Q: The target is a helix-turn-helix domain protein from Clostridioides.

Target sequence: MSEKDGIIRLNLIELRKILKLTQEEMSASLKISRSNYGNIETGKVGLTERVKSDICDIYNVNKEWLETGTGEIFSKESNCGKKIN

Starting binder: SILEALRPFLGDDEVYESLRAQVEADGADDPDDIQATASLWIYKNFGLKKVEEAQVVIDRALAAS

Modelled complex:
């Protein structure tokens, strides 16, 4: 298992706490089951690239931060991970 | 409980009480959210290696219940 996967789930938990969302609310926003979301946060299920992209798009999160914990959490431009425009 | 399983792992009652206080402050009340809060707290205070070890303890506690 990569160290990156272990970091991503922890950063996801931090993001949710900053946003003050429940697991149910966040899973609904990502269009995945509450159960599947919980397994992602515990590391039992890996975060797919699609779900990572959805997180970045929906919450304006920098993908680099989500994957590494470095840099700014939120994009100053609301188009992180959307397009190269 | 998840927190009680973590008590001997943390090894220090002061550390345990600090974690319990953080879980209470976060309002985490179901097992999945409690372990998420605990994992993040341990990560921020001790680093990735410690939280990976903690997750083994958490997984065992959940399987035993």
């Amino acid at each position: 298992m990569s160290e990156k996967d272990g970091i991503i789930r922890l950063n996801l938990i931090e993001l949710r706490k900053i946003l003050k969302l429940t697991q149910e609310e966040m899973s609904a926003s990502l269009k995945i089951s509450r159960s599947n979301y919980g397994n992602i946060e515990t590391g039992k299920v890996g975060l797919t690239e699609r779900v990572k992209s959805d997180i970045c798009d929906i919450y304006n999160v920098n993908k680099e931060w989500l994957e590494t914990g470095t840099g700014e959490i939120f994009s100053k431009e609301s188009n992180c991970g959307k397009k190269i425009n | 409980s998840i927190l009680e399983a973590l008590r001997p792992f943390l090894g220090d009652d002061e550390v345990y009480e600090s974690l319990r206080a953080q879980v209470e402050a976060d309002g985490a009340d179901d097992p999945d959210d409690i372990q998420a809060t605990a994992s993040l707290w341990i990560y921020k205070n001790f680093g990735l290696k410690k939280v990976e070890e903690a997750q083994v303890v958490i997984d065992r506690a959940l399987a035993a219940s």

A: All structures and binding effects discussed here are computed predictions, not measurements.

Q: What does serine in place of the binder's Gln55 do?

A: The variant comes out about level with the starting sequence. Both side chains hydrogen-bond to target Arg9, so the shorter one appears to do the same job. Gln55 stays.

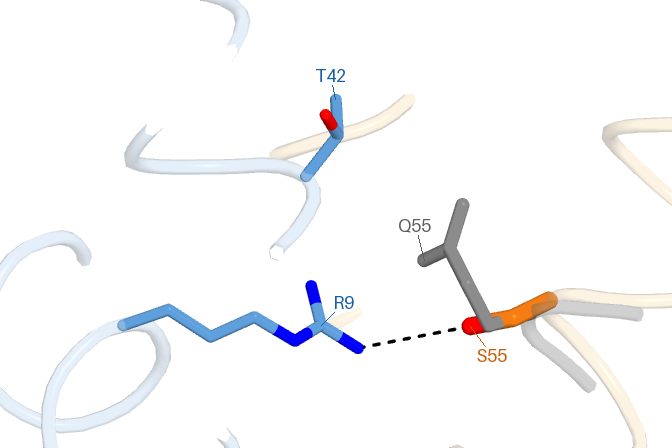
Serine (orange) in place of Gln55 (gray), with target Arg9 and Thr42 in blue. In every panel, a dashed line is a polar contact in that particular model; the text goes by what most predictions agree on, which may be fewer bonds.

Q: And tyrosine in place of Asp32?

A: The prediction hardly moves. Aspartate only grazes target Gln23, whereas tyrosine lies against target Gly38 and Thr42 and hydrogen-bonds to Asn39. Binder Gln35 also gains a hydrogen bond to target Arg9. These extra contacts bring no clear advantage, and the change is dropped.

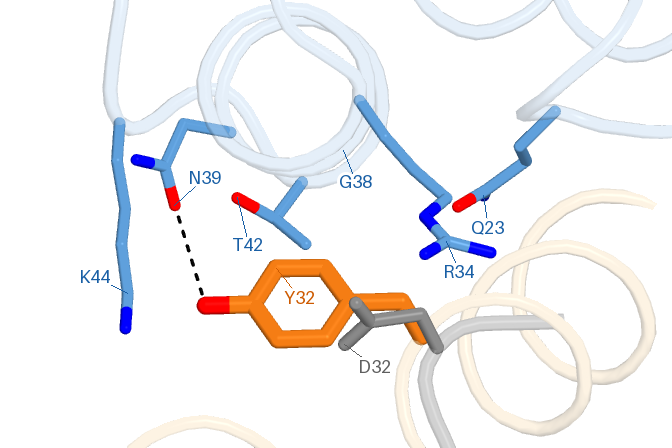
Tyrosine in place of Asp32, near target Gln23, Gly38, Asn39 and Thr42.

Q: What about arginine in place of Ser39, tyrosine in place of Leu40 and arginine in place of binder Lys44?

A: This variant underperforms badly in silico, with no reliable placement on the target. In the parent sequence, Leu40 rests against target Ile13 and Glu14, and binder Lys44 pairs with that glutamate. Larger side chains may crowd this patch.

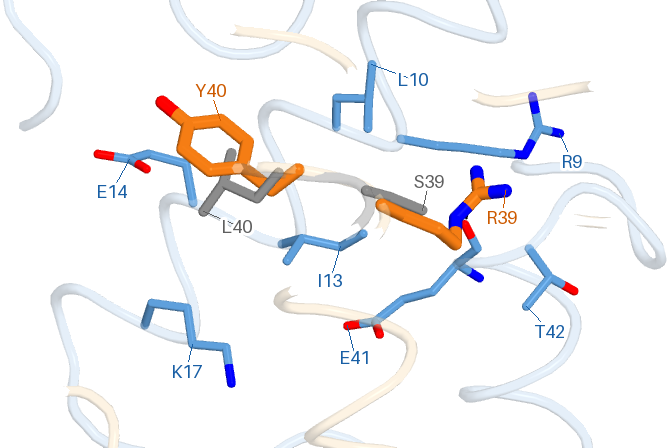
Tyrosine in place of Leu40 and arginine in place of Ser39, near target Arg9, Leu10, Ile13 and Glu14.

Q: Leucine in place of Tyr43, glutamine in place of Val51 and glutamate in place of Gln55?

A: It falls far behind in the prediction, and its binding geometry is uncertain. Binder Tyr43 and Val51 both cover target Leu10, so a smaller residue and a polar one may weaken that hydrophobic contact.

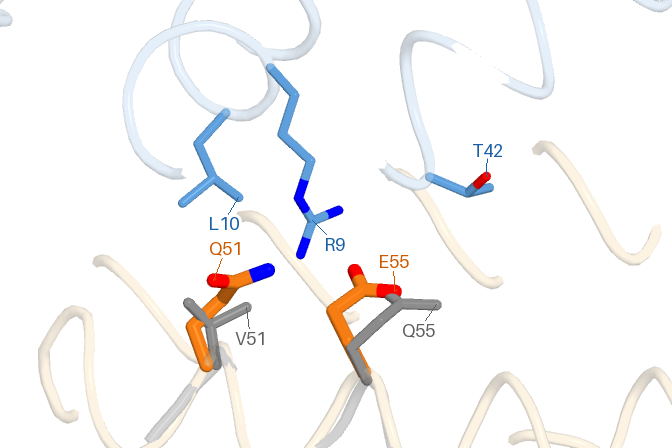
Glutamate in place of Gln55 and glutamine in place of Val51, overlaid on the parent pose near target Arg9, Leu10 and Thr42.

Q: Leucine in place of Asp26, glutamine in place of Ala36 and tyrosine in place of binder Lys44?

A: The combination underperforms heavily, without a dependable pose. It removes the charges that pair with target Lys17 and Glu14 and adds bulk against target Ile13. Any of these could matter.

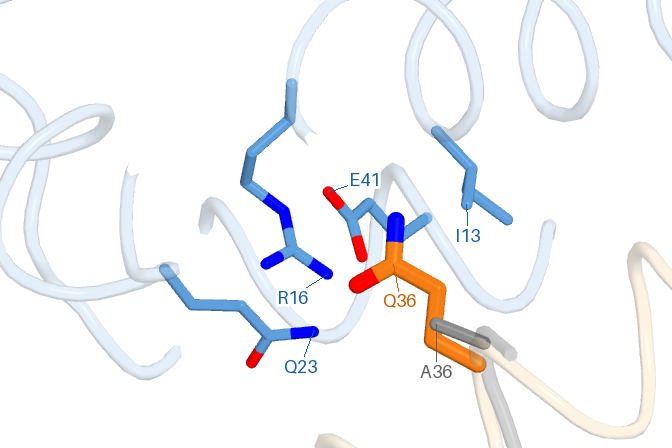
Glutamine in place of Ala36, overlaid on the parent pose near target Ile13 and Glu41.

Q: How about histidine in place of Leu40 and glycine in place of Asp59?

A: That comes out behind. Histidine still meets target Ile13 and Glu14, and new contacts appear elsewhere, but it is more polar than leucine. Position 59 makes no lasting contact either way, though glycine could loosen its helix.

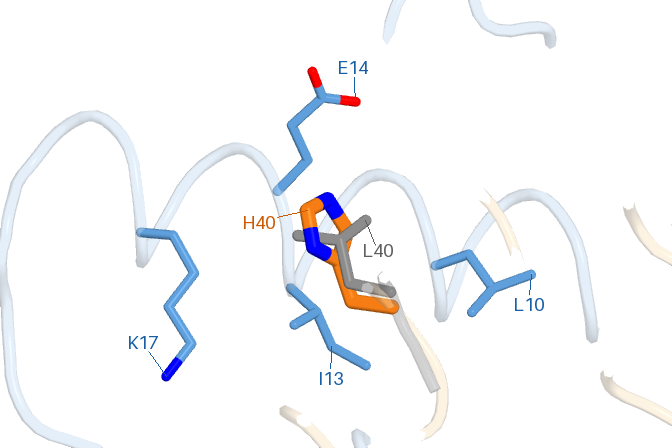
Histidine in place of Leu40, near target Ile13 and Glu14.

Q: Asparagine in place of Asp32, with isoleucine in place of both Ala36 and Tyr43?

A: The variant trails far behind, with no convincing pose. Branched side chains may fit poorly where alanine meets target Ile13 and tyrosine meets target Leu10.

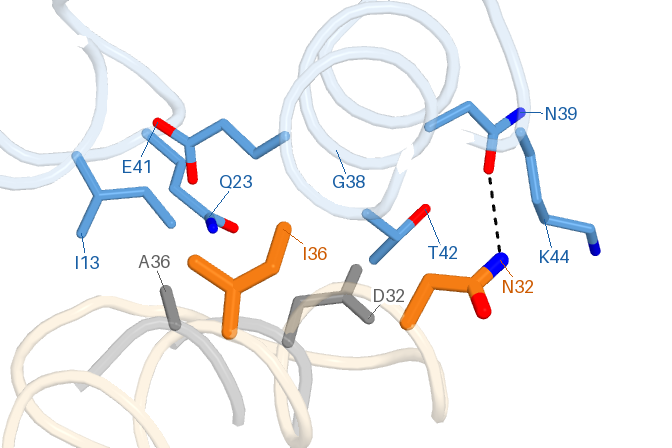
Isoleucine in place of Ala36 and asparagine in place of Asp32, near target Ile13, Gln23 and Glu41.

Q: What about leucine in place of Tyr43 alone?

A: It underperforms sharply in silico. This change is enough to make the pose unreliable, suggesting that the surface at target Leu10 needs the ring's size or shape as well as hydrophobicity.

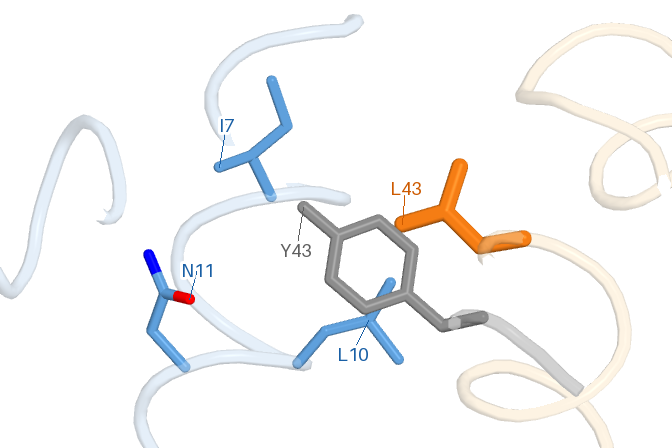
Leucine in place of Tyr43, near target Ile7, Leu10 and Asn11.

Q: Glycine in place of Leu40 and isoleucine in place of Gln55?

A: The prediction puts this far behind and leaves its placement unresolved. Glycine has no side chain to cover target Ile13, and isoleucine's cannot hydrogen-bond to target Arg9. Their effects cannot be separated here.

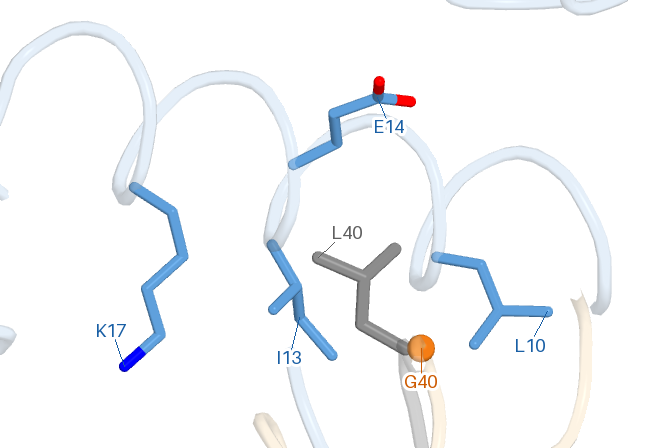
Glycine in place of Leu40, overlaid on the parent pose near target Leu10, Ile13 and Glu14.

Q: Tryptophan in place of Asp26, phenylalanine in place of Ala36 and glutamine in place of Thr37?

A: It underperforms by a wide margin, lacking a trustworthy pose. Binder Asp26 and Thr37 hold target Lys17 by a salt bridge and a hydrogen bond. Both partners are altered, and phenylalanine may crowd target Ile13.

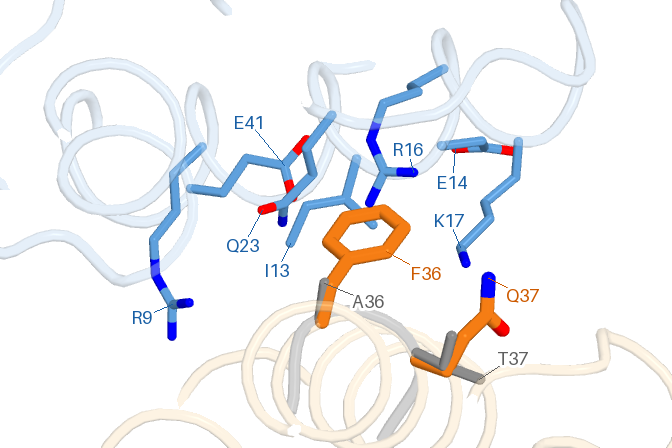
Phenylalanine in place of Ala36 and glutamine in place of Thr37, overlaid on the parent pose near target Ile13 and Lys17.

Q: Asparagine in place of Asp32, glutamate in place of Gln35 and lysine in place of Leu62?

A: Roughly a tie, so the parent sequence stays. Position 32 still brushes target Gln23, and position 35 still leans on target Thr42. Binder Lys62 approaches the like-charged target Lys44 without an evident net cost.

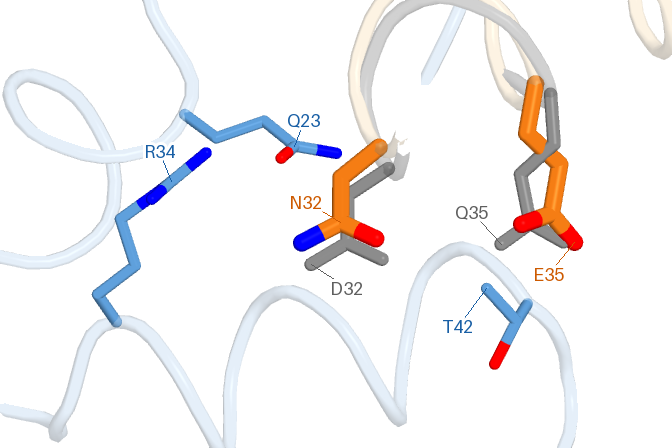
Asparagine in place of Asp32 and glutamate in place of Gln35, near target Gln23, Arg34 and Thr42.

Q: What does alanine in place of Asp33 do?

A: It comes out behind in the prediction. The aspartate, on the binder's third helix, forms salt bridges with target Arg16 and Lys17. Alanine makes no lasting contact, so lost charge pairing is the likely cause.

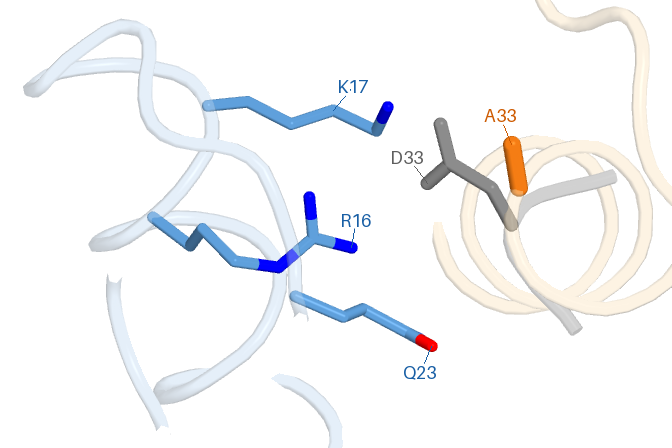
Alanine in place of Asp33, near target Arg16, Lys17 and Gln23.

Q: And glutamate in place of Ala36?

A: The variant underperforms severely, and no reliable pose emerges. Alanine sits against target Ile13, where a long, charged side chain probably lacks room. Crowding would also fit the variants carrying glutamine, isoleucine or phenylalanine here.

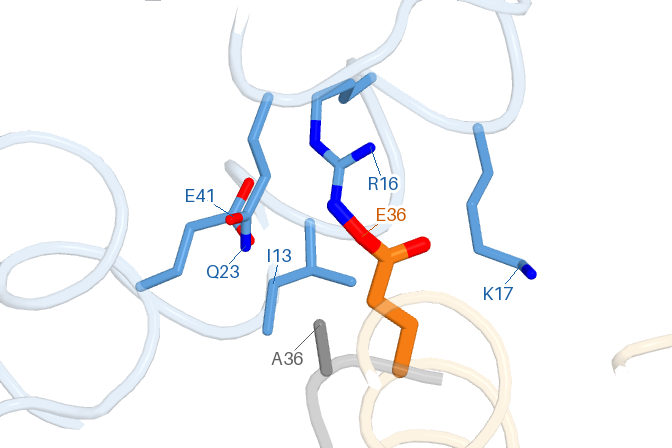
Glutamate in place of Ala36, near target Ile13, Arg16 and Glu41.

Q: Asparagine in place of Asp32, alanine in place of Val51 and lysine in place of Val56?

A: This outperforms in silico and becomes the parent sequence. Asn32 still grazes target Gln23, Ala51 has less contact with target Leu10 than valine, and Lys56 has no steady partner. Elsewhere, binder Ser39 takes over the hydrogen bond to target Arg9 from Gln55, which now meets target Thr42, while binder Leu48 reaches target Gly6. The smaller alanine may let the fourth helix settle differently, but no change is isolated.

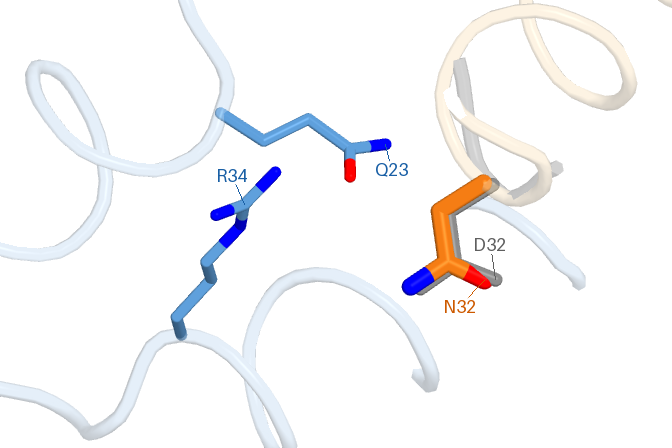
Asparagine in place of Asp32, near target Gln23 and Arg34.

Q: Histidine in place of Asn32, isoleucine in place of Ala36 and valine in place of Leu48?

A: It lands far behind the new parent sequence, with its placement in doubt. Bulk at position 36 is again a suspect, and valine may fall short of target Gly6 and Ile7, which leucine covers.

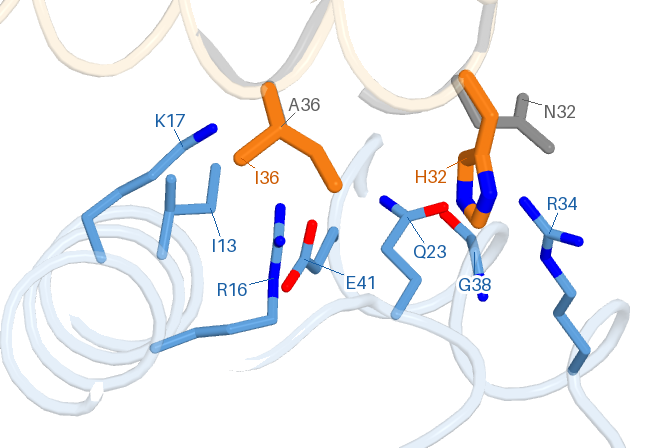
Isoleucine in place of Ala36 and histidine in place of Asn32, overlaid on the parent pose near target Ile13, Gln23 and Gly38.

Q: Alanine in place of Ser18?

A: It comes out ahead in the prediction and is kept. Neither residue steadily touches the target, so contacts do not explain the gain. Alanine may stabilize the binder's second helix.

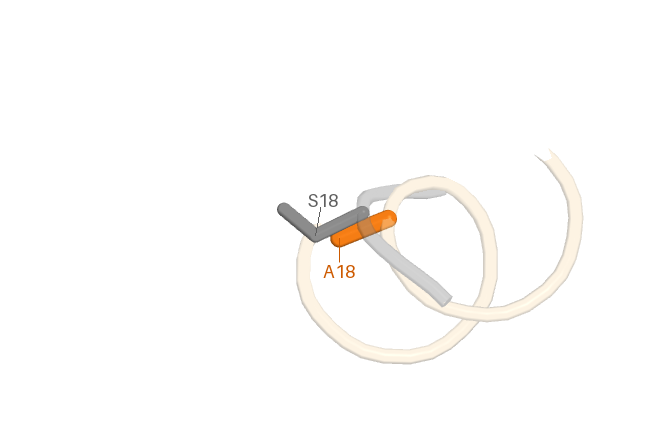
Alanine in place of Ser18, with no target residue nearby.

Q: Glycine in place of Asp30 and leucine in place of Gln55?

A: The pair outperforms the parent sequence in silico, and both are kept. Loop position 30 loses its salt bridge to target Arg34, but binder Asp29 gains a backbone hydrogen bond to that arginine, perhaps helped by glycine's flexibility. Leucine retains the contact with target Thr42 and may suit its methyl group. Binder Leu40 also reaches target Leu10 and binder Asp33 meets target Gln23, while binder Asp26 stops resting against target Lys17. Neither change can be credited alone.

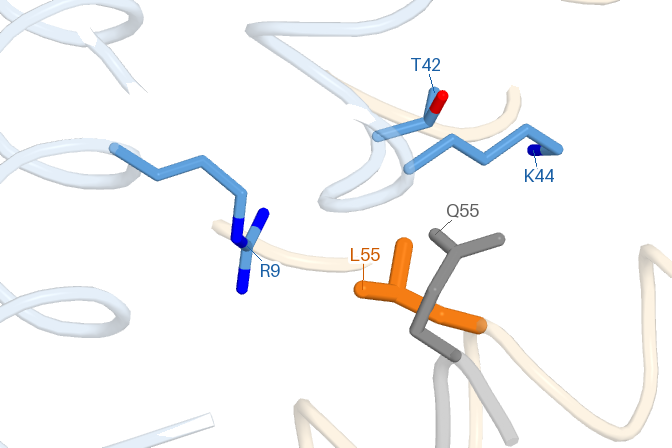
Leucine in place of Gln55, near target Arg9, Thr42 and Lys44.

Q: Which design leads overall?

A: The one carrying Ala18, Gly30, Asn32, Ala51, Leu55 and Lys56. It comes out far ahead of the start, with a confidently predicted interface.

Its sequence: SILEALRPFLGDDEVYEALRAQVEADGADGPNDIQATASLWIYKNFGLKKAEEALKVIDRALAAS

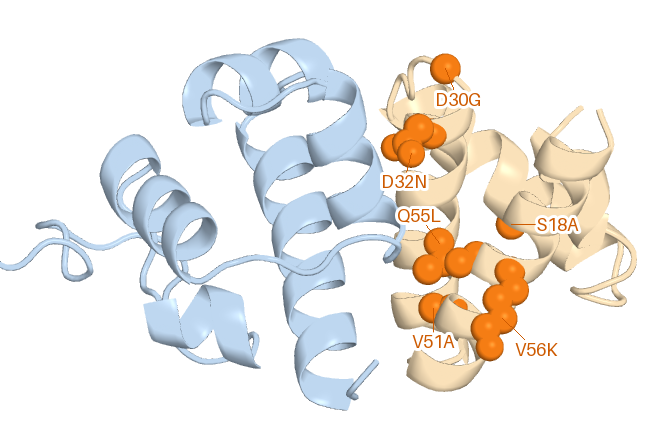
The final complex, with the target pale blue, the binder pale orange and the changed side chains as orange spheres.

Q: What does this target want from a binder?

A: The predictions favor a closely fitting hydrophobic center on the binder's third helix: small Ala36 against target Ile13 and Glu41, aliphatic Leu40 across target Leu10, Ile13 and Glu14, and aromatic Tyr43 over target Ile7 and Leu10. From the fourth helix, Leu48 covers target Gly6 and Ile7, and Leu55 meets target Thr42.

Around that center, they favor complementary charges, most clearly binder Asp33 with target Arg16 and Lys17. The final model also pairs binder Lys44 with target Glu14, binder Glu52 with target Arg9, and binder Asp59 with target Lys44. The binder's polar Asn32, Thr37 and Ser39 supply hydrogen bonds.

Positions 32 and 55 tolerate several side chains. The predictions argue against enlarging Ala36, trading Tyr43 for an aliphatic residue or removing Asp33's charge. Replacing Leu40 also looks unfavorable, though that evidence comes only from combined changes.